Side-chain replacements in a nanobody against a Methylophaga DUF1937 family protein

The target was a DUF1937 family protein from Methylophaga: MIYIASPYSHKDPAVMQHRYEKVKEYTAYLMRIGAAAYSPIVHGHDIARSHELPTDWEFWKAHCLAMLRKADQMQVLKLPGWQESKGVQAEIEFCRLCGINIYYREMPGVSNG

The starting nanobody, numbered sequentially like the target rather than by an antibody scheme, was: QVQLVESGGGLVQAGGSLRLSCAASGFPDDNYIVYWYRQAPGKEREWVAAIGVDASRKRYADSVKGRFTISRDNAKNTVYLQMNSLKPEDTAVYYCNVLDFSDPDFIYEYWGQGTQVTVSA

The predicted pose of the binder on its target:
Amino acid sequence: MIYIASPYSHKDPAVMQHRYEKVKEYTAYLMRIGAAAYSPIVHGHDIARSHELPTDWEFWKAHCLAMLRKADQMQVLKLPGWQESKGVQAEIEFCRLCGINIYYREMPGVSNG
Amino acid sequence: QVQLVESGGGLVQAGGSLRLSCAASGFPDDNYIVYWYRQAPGKEREWVAAIGVDASRKRYADSVKGRFTISRDNAKNTVYLQMNSLKPEDTAVYYCNVLDFSDPDFIYEYWGQGTQVTVSA
Repeated sequence: MIYIASPYSHKDPAVMQHRYEKVKEYTAYLMRIGAAAYSPIVHGHDIARSHELPTDWEFWKAHCLAMLRKADQMQVLKLPGWQESKGVQAEIEFCRLCGINIYYREMPGVSNG
Repeated sequence: QVQLVESGGGLVQAGGSLRLSCAASGFPDDNYIVYWYRQAPGKEREWVAAIGVDASRKRYADSVKGRFTISRDNAKNTVYLQMNSLKPEDTAVYYCNVLDFSDPDFIYEYWGQGTQVTVSA
């Protein structure tokens, strides 16, 4: 399974929604080419909205790391703000301590096909 | 009953050395990652060093690289932070933080109470 790390939390809800839409697009790209891909943001966004869960890293940390420890690799999706994201940086350090391979990725070109 | 106890803090002159210990008891096995953090008065808590379940996997903050060494002794359930070439800016309360992976579906996090390190000019 590929774990996708990307920034999410922001004071502006429109930025959070945009980050969700971008990582959802990237996750769909990986799934279209046959990868077993997981994004904690794609997984948790609607759950948090509809059941009023927190959106901060301190709440999601245990869930994210429990899923990440089961991954074969992590991909960091380099959306703006990824280097300043507490969650993304914590996930990177966790991979280094557990020996999980890390790859850094840009958004691919969007296909309408 | 899980407990984390830091020790080895104290007062030391600049250029001196201290060895901090984090004694971990009540853990089911040795499947845990250990972090050292520190917090100076009026500042946010900052990460200092980490050691993985595999003791060869060690990470350091840039501010301490080459001066601090983390190690673990699983027979004693203890993680050490050897602090050499200490500077006044290393003055802080040092905390041991553990992520426990013994359960396949959950990660548990524990914090020690901290040990004071004071480095005089």

All structures here were predicted, and every effect came from comparing modelled interfaces rather than from measurement.

The first mutant carried A50R in the nanobody's CDR2, where Ala50 rested against the target's Leu97. It was predicted to be a far poorer binder than the starting nanobody, which remained the working design. No reliable binding arrangement emerged, probably because a long, charged arginine could not settle where a methyl group had met a leucine.

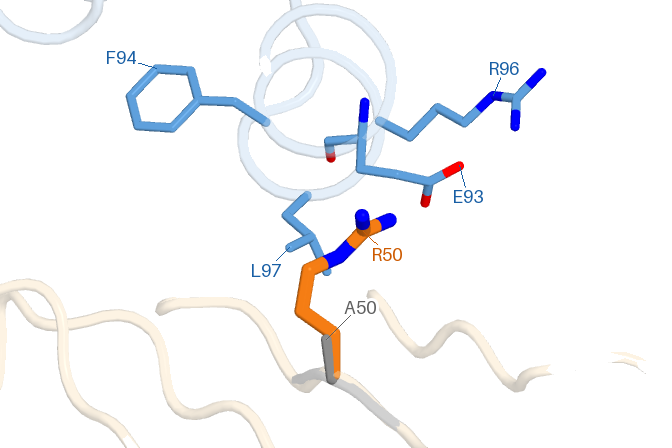
A50R laid onto the starting pose near the target's Glu93, Phe94, Arg96 and Leu97, with the old side chain gray, the new one orange and target residues blue. Only one of the repeated predictions is pictured each time, with dashes for its possible hydrogen bonds; a bond that most other predictions lack is treated as absent in the text.

Y35W/F106E changed Tyr35 in CDR1, another neighbor of the target's Leu97, and Phe106 in CDR3, which grazed the target's Arg69. Predicted binding fell sharply, and the nanobody could not be placed with confidence. The larger tryptophan may have crowded Leu97, though the new glutamate could also have been responsible.

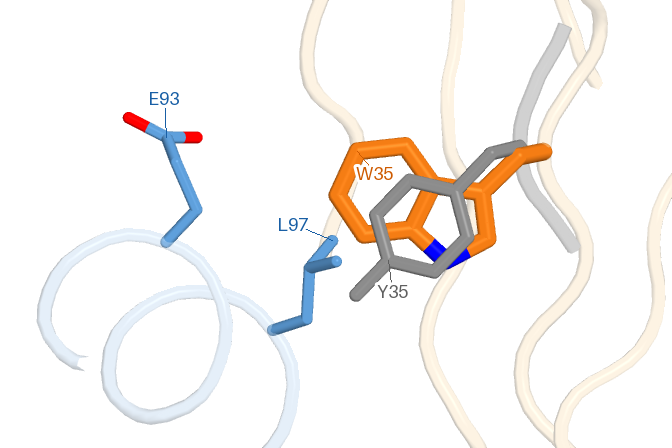
Y35W beside the target's Glu93 and Leu97.

A50S/R57K/E109M involved Ala50, Arg57 in CDR2, which lay along the target's Leu97, Cys98 and Gly99, and Glu109 in CDR3, which formed a salt bridge with the target's Lys61. This mutant was expected to grip more loosely than the working design. Ser50 still met Leu97, but Lys57 reached only that leucine, and Met109 traded the salt bridge for packing against the target's Lys61 and Ala62. Either loss could have mattered.

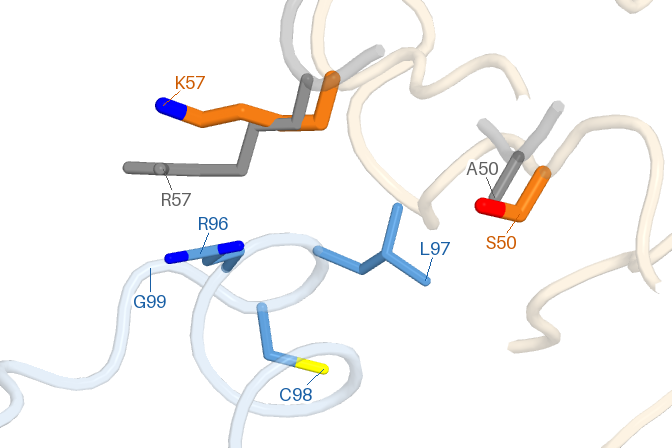
R57K and A50S near the target's Arg96, Leu97, Cys98 and Gly99.

In G52T/L99E/F101I, the nanobody's Gly52 had brushed the target's Leu97, and its Leu99 had brushed Lys61 and Leu65. Phe101 in CDR3 had leaned on the target's Arg69, Phe94 and Cys98, with a backbone hydrogen bond to Arg69. Computationally, the mutant bound very unfavorably compared with the working design and had no dependable pose. Putting a charge near the greasy Leu65 was one possible cause.

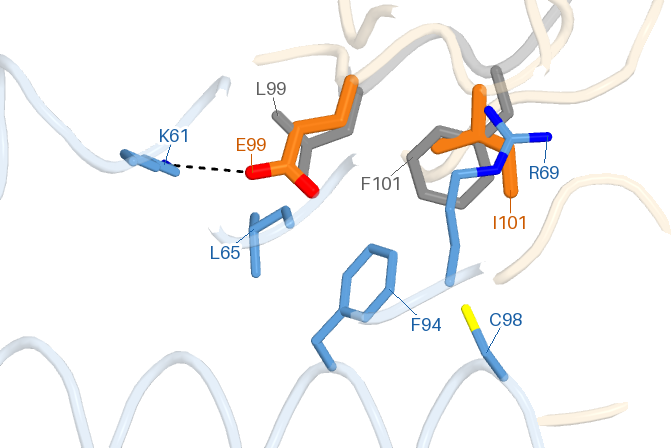
F101I and L99E among the target's Lys61, Leu65, Arg69, Phe94 and Cys98.

A50M/L99M put methionines in place of Ala50, beside the target's Leu97, and Leu99, at the edge of its Lys61 and Leu65. The pair was expected to fall far short of the working design, and its placement was uncertain. Both positions stayed nonpolar, so shape may have mattered as well as hydrophobicity.

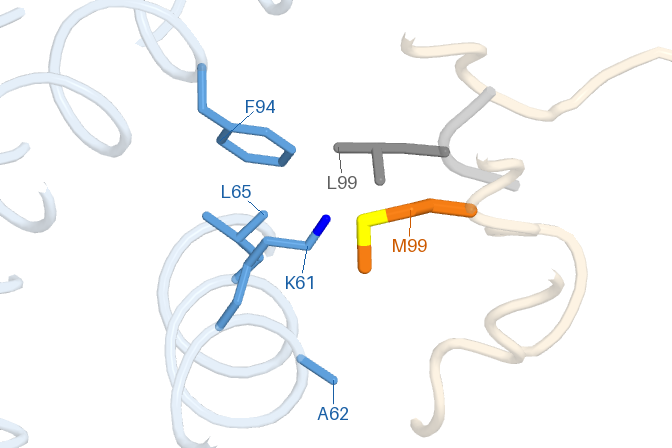
L99M near the target's Lys61, Ala62, Leu65 and Phe94.

D103S replaced a CDR3 aspartate that shared a backbone hydrogen bond with the target's Arg69. The mutant was predicted to match the working design and was not adopted. Ser103 kept the bond, suggesting that the main chain did the work and the negative charge added little.

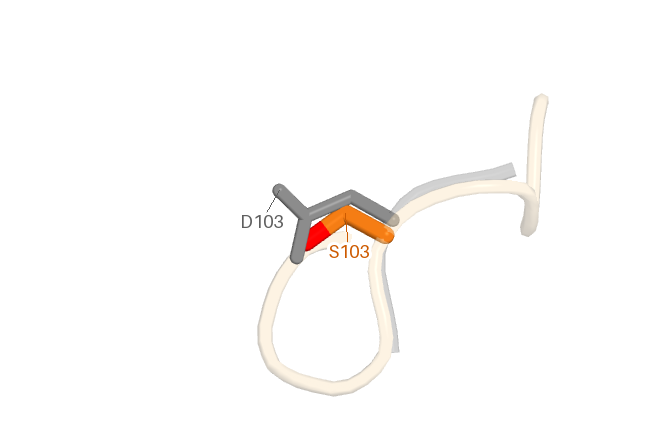
D103S, with no target residue close enough to be drawn.

A50L/L99F enlarged both Ala50, next to the target's Leu97, and Leu99, in light contact with its Lys61 and Leu65. Modelled binding dropped steeply, leaving no credible complex. The extra bulk may have held the two surfaces apart.

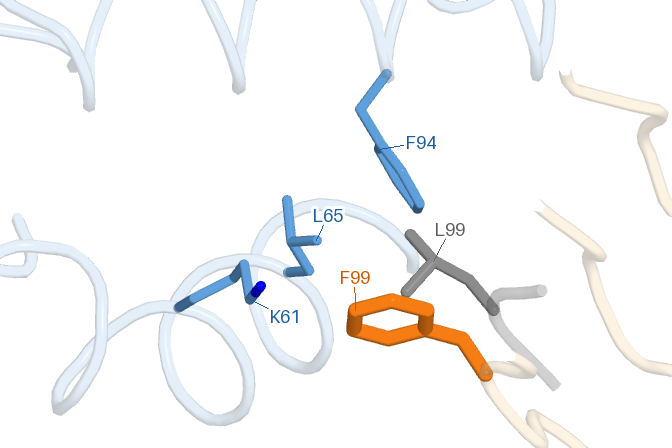
L99F near the target's Lys61, Leu65 and Phe94.

I33L/Y35T/A50L changed three nanobody residues around the target's Leu97, of which Ile33 in CDR1 also touched Phe94. The predicted grip was much looser, with no settled pose. Removing the tyrosine ring while enlarging the alanine may have spoiled the cradle for Leu97, but the replacements could not be judged separately.

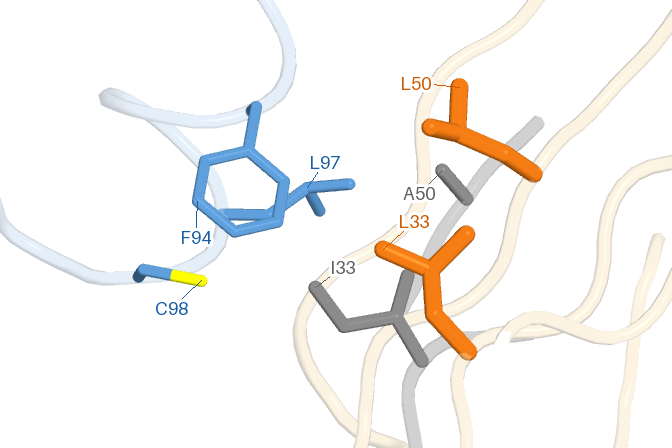
I33L and A50L beside the target's Phe94, Leu97 and Cys98.

F101V/F106Q removed two CDR3 rings, one lying against the target's Arg69, Phe94 and Cys98 and the other skimming Arg69. Computationally, this mutant bound favorably, and it became the working design. Val101 kept the backbone hydrogen bond but lost the packing, while Gln106 only skimmed Arg69. Elsewhere, the nanobody's Ile33 lost contact with Leu97, and its Glu109 came near the target's like-charged Glu58. These contacts did not explain the gain.

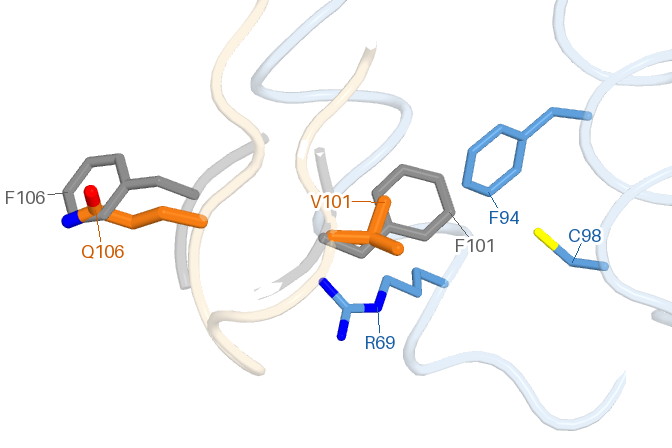
F101V and F106Q near the target's Arg69, Phe94 and Cys98.

G52P/L99F/E109D altered Gly52, at the fringe of the target's Leu97, Leu99, now against its Phe94, and Glu109, salt-bridged to its Lys61. The mutant was expected to trail the new working design by a wide margin, and no trustworthy pose was found. Proline could have strained CDR2, phenylalanine could have been too large, or aspartate too short to reach the lysine.

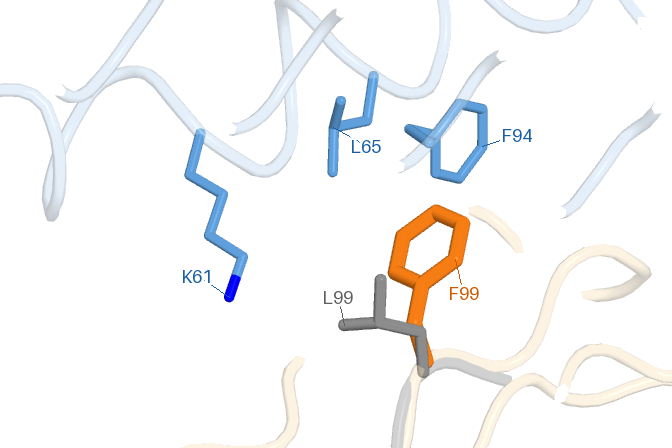
L99F laid onto the working design's pose near the target's Lys61, Leu65 and Phe94.

A50Y/V101W put aromatic rings at Ala50, beside the target's Leu97, and Val101, whose backbone bonded to its Arg69. The working design was predicted to be the better binder by far. The mutant found no convincing position on the target, perhaps because one or both rings lacked room.

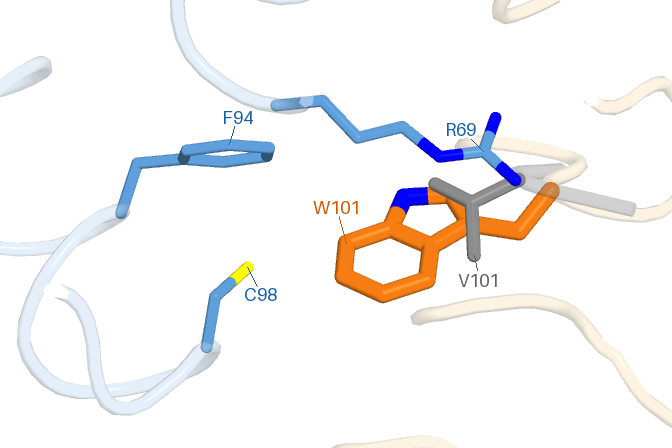
V101W near the target's Arg69, Phe94 and Cys98.

V101L alone lengthened that same valine, whose contact had been the backbone bond to the target's Arg69. Predicted binding went up, and this became the working design. Leu101 retained the bond and added packing against Arg69. An arginine has a nonpolar stem beneath its charged tip, which leucine probably reached better than valine.

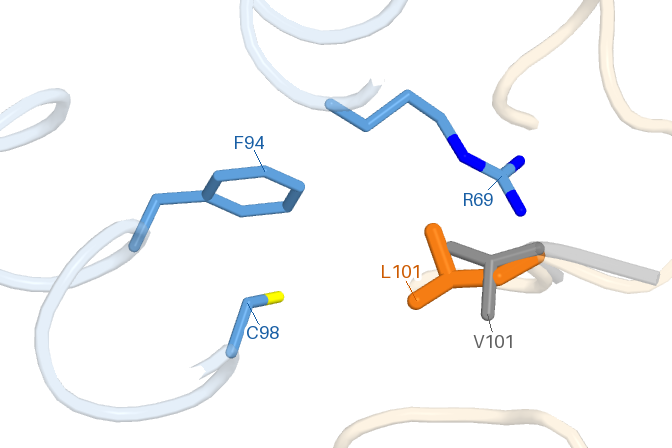
V101L beside the target's Arg69, Phe94 and Cys98.

I33F/I51L/R57L involved Ile33, against the target's Phe94 and Leu97, Ile51, just touching Leu97, and Arg57, stretched along Leu97, Cys98 and Gly99. The mutant was expected to hold the target much more loosely and could not be positioned reliably. A bulky ring at 33 or a shorter reach at 57 may have disturbed the fit around Leu97.

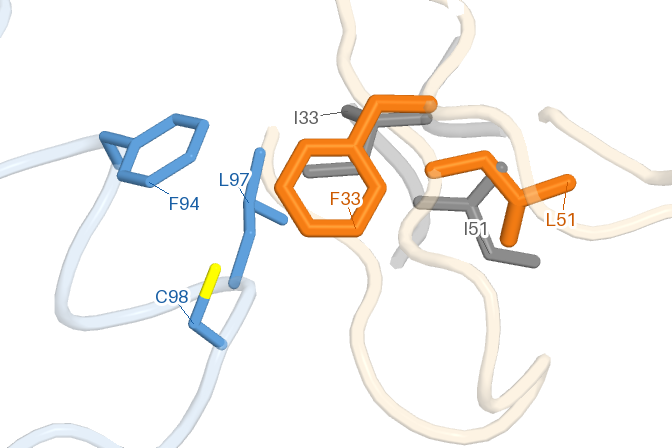
I33F and I51L near the target's Phe94, Leu97 and Cys98.

N31Q extended a CDR1 asparagine that made only glancing contact with the target's Arg69. Computationally, it bound comparably to the working design and was left behind. Gln31 had no consistent contact with the target, suggesting that this position contributed little.

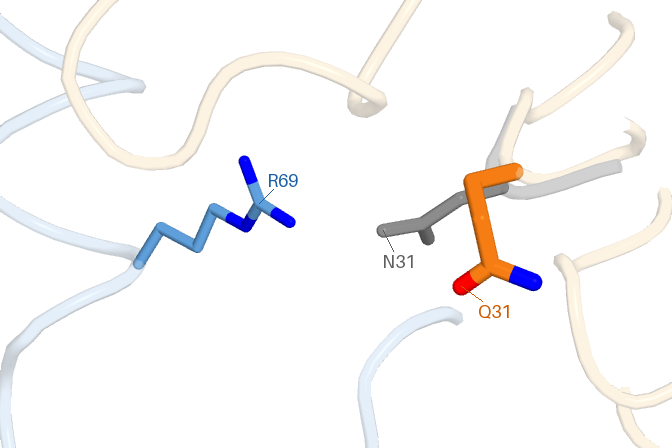
N31Q near the target's Arg69.

I33L/Q106M/I107V changed Ile33, on the target's Phe94 and Leu97, Gln106, grazing its Arg69, and Ile107 in CDR3, spanning its Leu65, Ala66, Arg69 and Phe94. The mutant was predicted to surpass the working design, and took its place. Leu33 additionally reached Cys98, Met106 gained a backbone hydrogen bond to Arg69, and Val107 kept only Leu65 and Ala66. The smaller valine may have let the loop settle closer, though no single replacement could be credited. The earlier loss with I33L therefore seemed more likely due to Y35T or A50L.

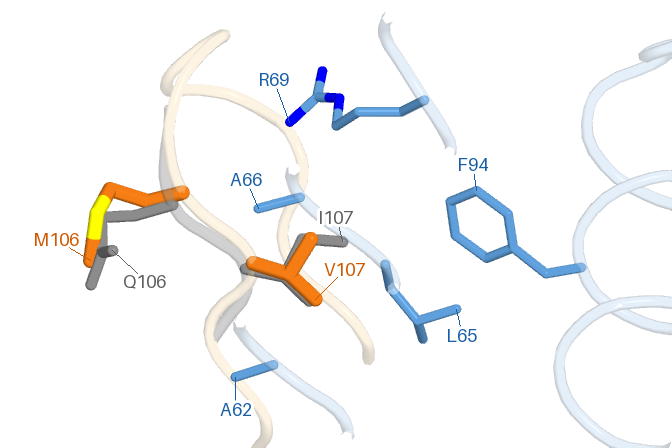
I107V and Q106M near the target's Ala62, Leu65, Ala66, Arg69 and Phe94.

N31G/A50G/L99G stripped the side chains from Asn31, near the target's Arg69, Ala50, against its Leu97, and Leu99, now against its Lys61 and Phe94. The result was predicted to be a much weaker binder, without a well-defined pose. The glycines probably removed useful packing and may have loosened the backbone.

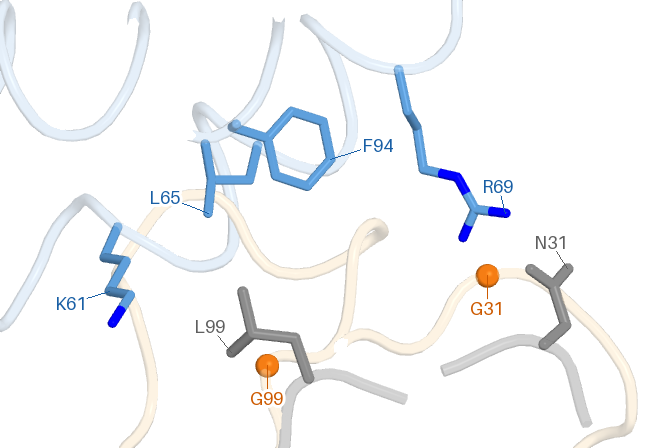
L99G and N31G laid onto the working design's pose near the target's Lys61, Leu65, Arg69 and Phe94.

Y35I/L99G replaced the tyrosine beside the target's Leu97 and the leucine against its Lys61 and Phe94. Modelled binding was far lower, and the placement was again unreliable. Shrinking both side chains may have left gaps along the target's hydrophobic surface.

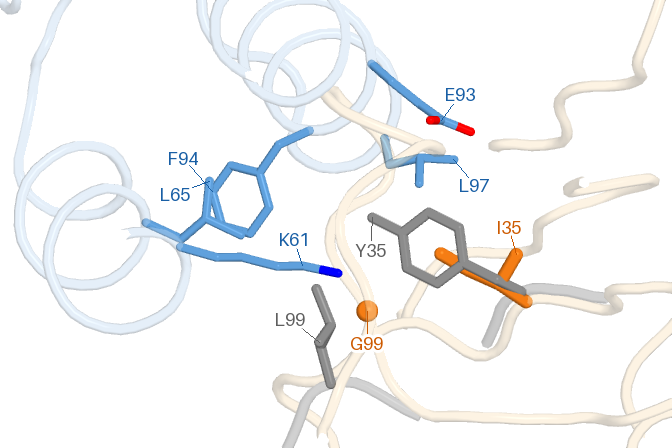
L99G and Y35I laid onto the working design's pose near the target's Lys61, Leu65, Glu93, Phe94 and Leu97.

Y35V/D105P changed Tyr35, against the target's Leu97, and Asp105 in CDR3, salt-bridged to its Lys70. The predicted grip was far looser than the working design's. Val35 made no lasting contact, and Pro105 only brushed the target's Ala66 and Lys70. The nanobody also lost the contact of Leu33 with Cys98 and the backbone hydrogen bonds of Asp103 to Arg69 and Pro104 to Lys70. Proline may have reshaped the loop as well as removing its salt bridge, while valine seemed too short to reach Leu97.

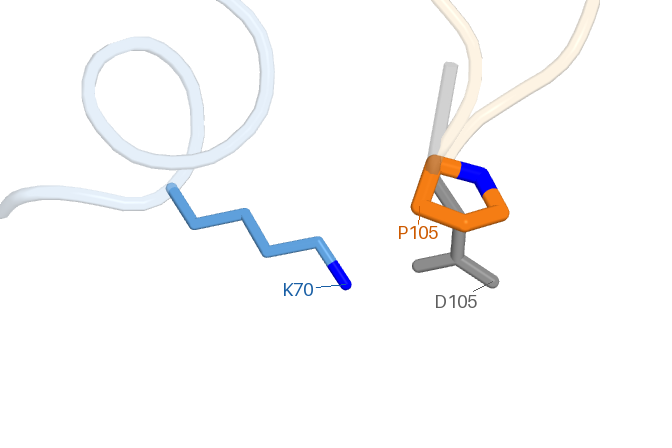
D105P beside the target's Lys70.

The best design overall carried I33L/F101L/F106M/I107V. It was predicted to bind far better than the starting nanobody, with moderate confidence in the interface, and its sequence was: QVQLVESGGGLVQAGGSLRLSCAASGFPDDNYLVYWYRQAPGKEREWVAAIGVDASRKRYADSVKGRFTISRDNAKNTVYLQMNSLKPEDTAVYYCNVLDLSDPDMVYEYWGQGTQVTVSA

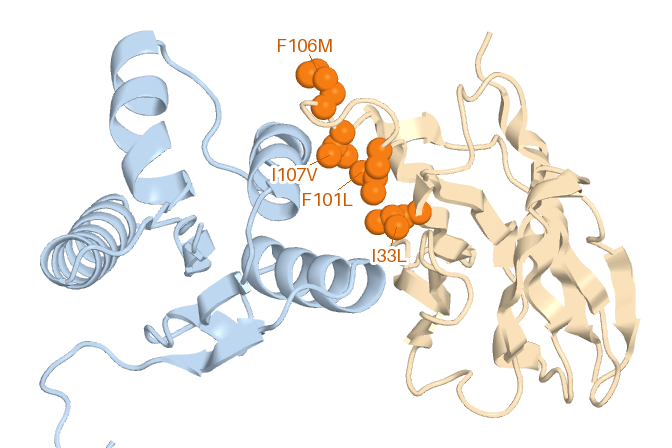
The final complex, with the target pale blue, the nanobody pale orange and the side chains that differ from the start as orange spheres.

The predictions favored a close fit around the target's helical Phe94, Leu97 and Cys98. The nanobody's Leu33 met all three, Tyr35, Ala50, Arg57 and Arg59 surrounded Leu97, and Leu99 covered Phe94 and Lys61. Every mutant that changed Tyr35, Ala50, Gly52, Arg57 or Leu99 fared worse, whether the new residue was larger or smaller. Only A50R was tried alone, so the case for keeping the others rested on combined replacements.

In CDR3, the predictions favored moderately sized nonpolar side chains, with leucine at 101 and, as part of a joint change, methionine at 106 and valine at 107 against the target's Leu65 and Ala66. The backbone at 101, 103, 104 and 106 supplied hydrogen bonds to the target's Arg69 and Lys70, while acidic residues at 105 and 109 paired with its Lys70 and Lys61. Positions 31 and 103 each tolerated a modest polar replacement. On this computed evidence, the things to avoid were added bulk or charge at position 50, gaps in the packing on Phe94 and Leu97, and replacements that disrupted the loop's hydrogen bonds and salt bridges.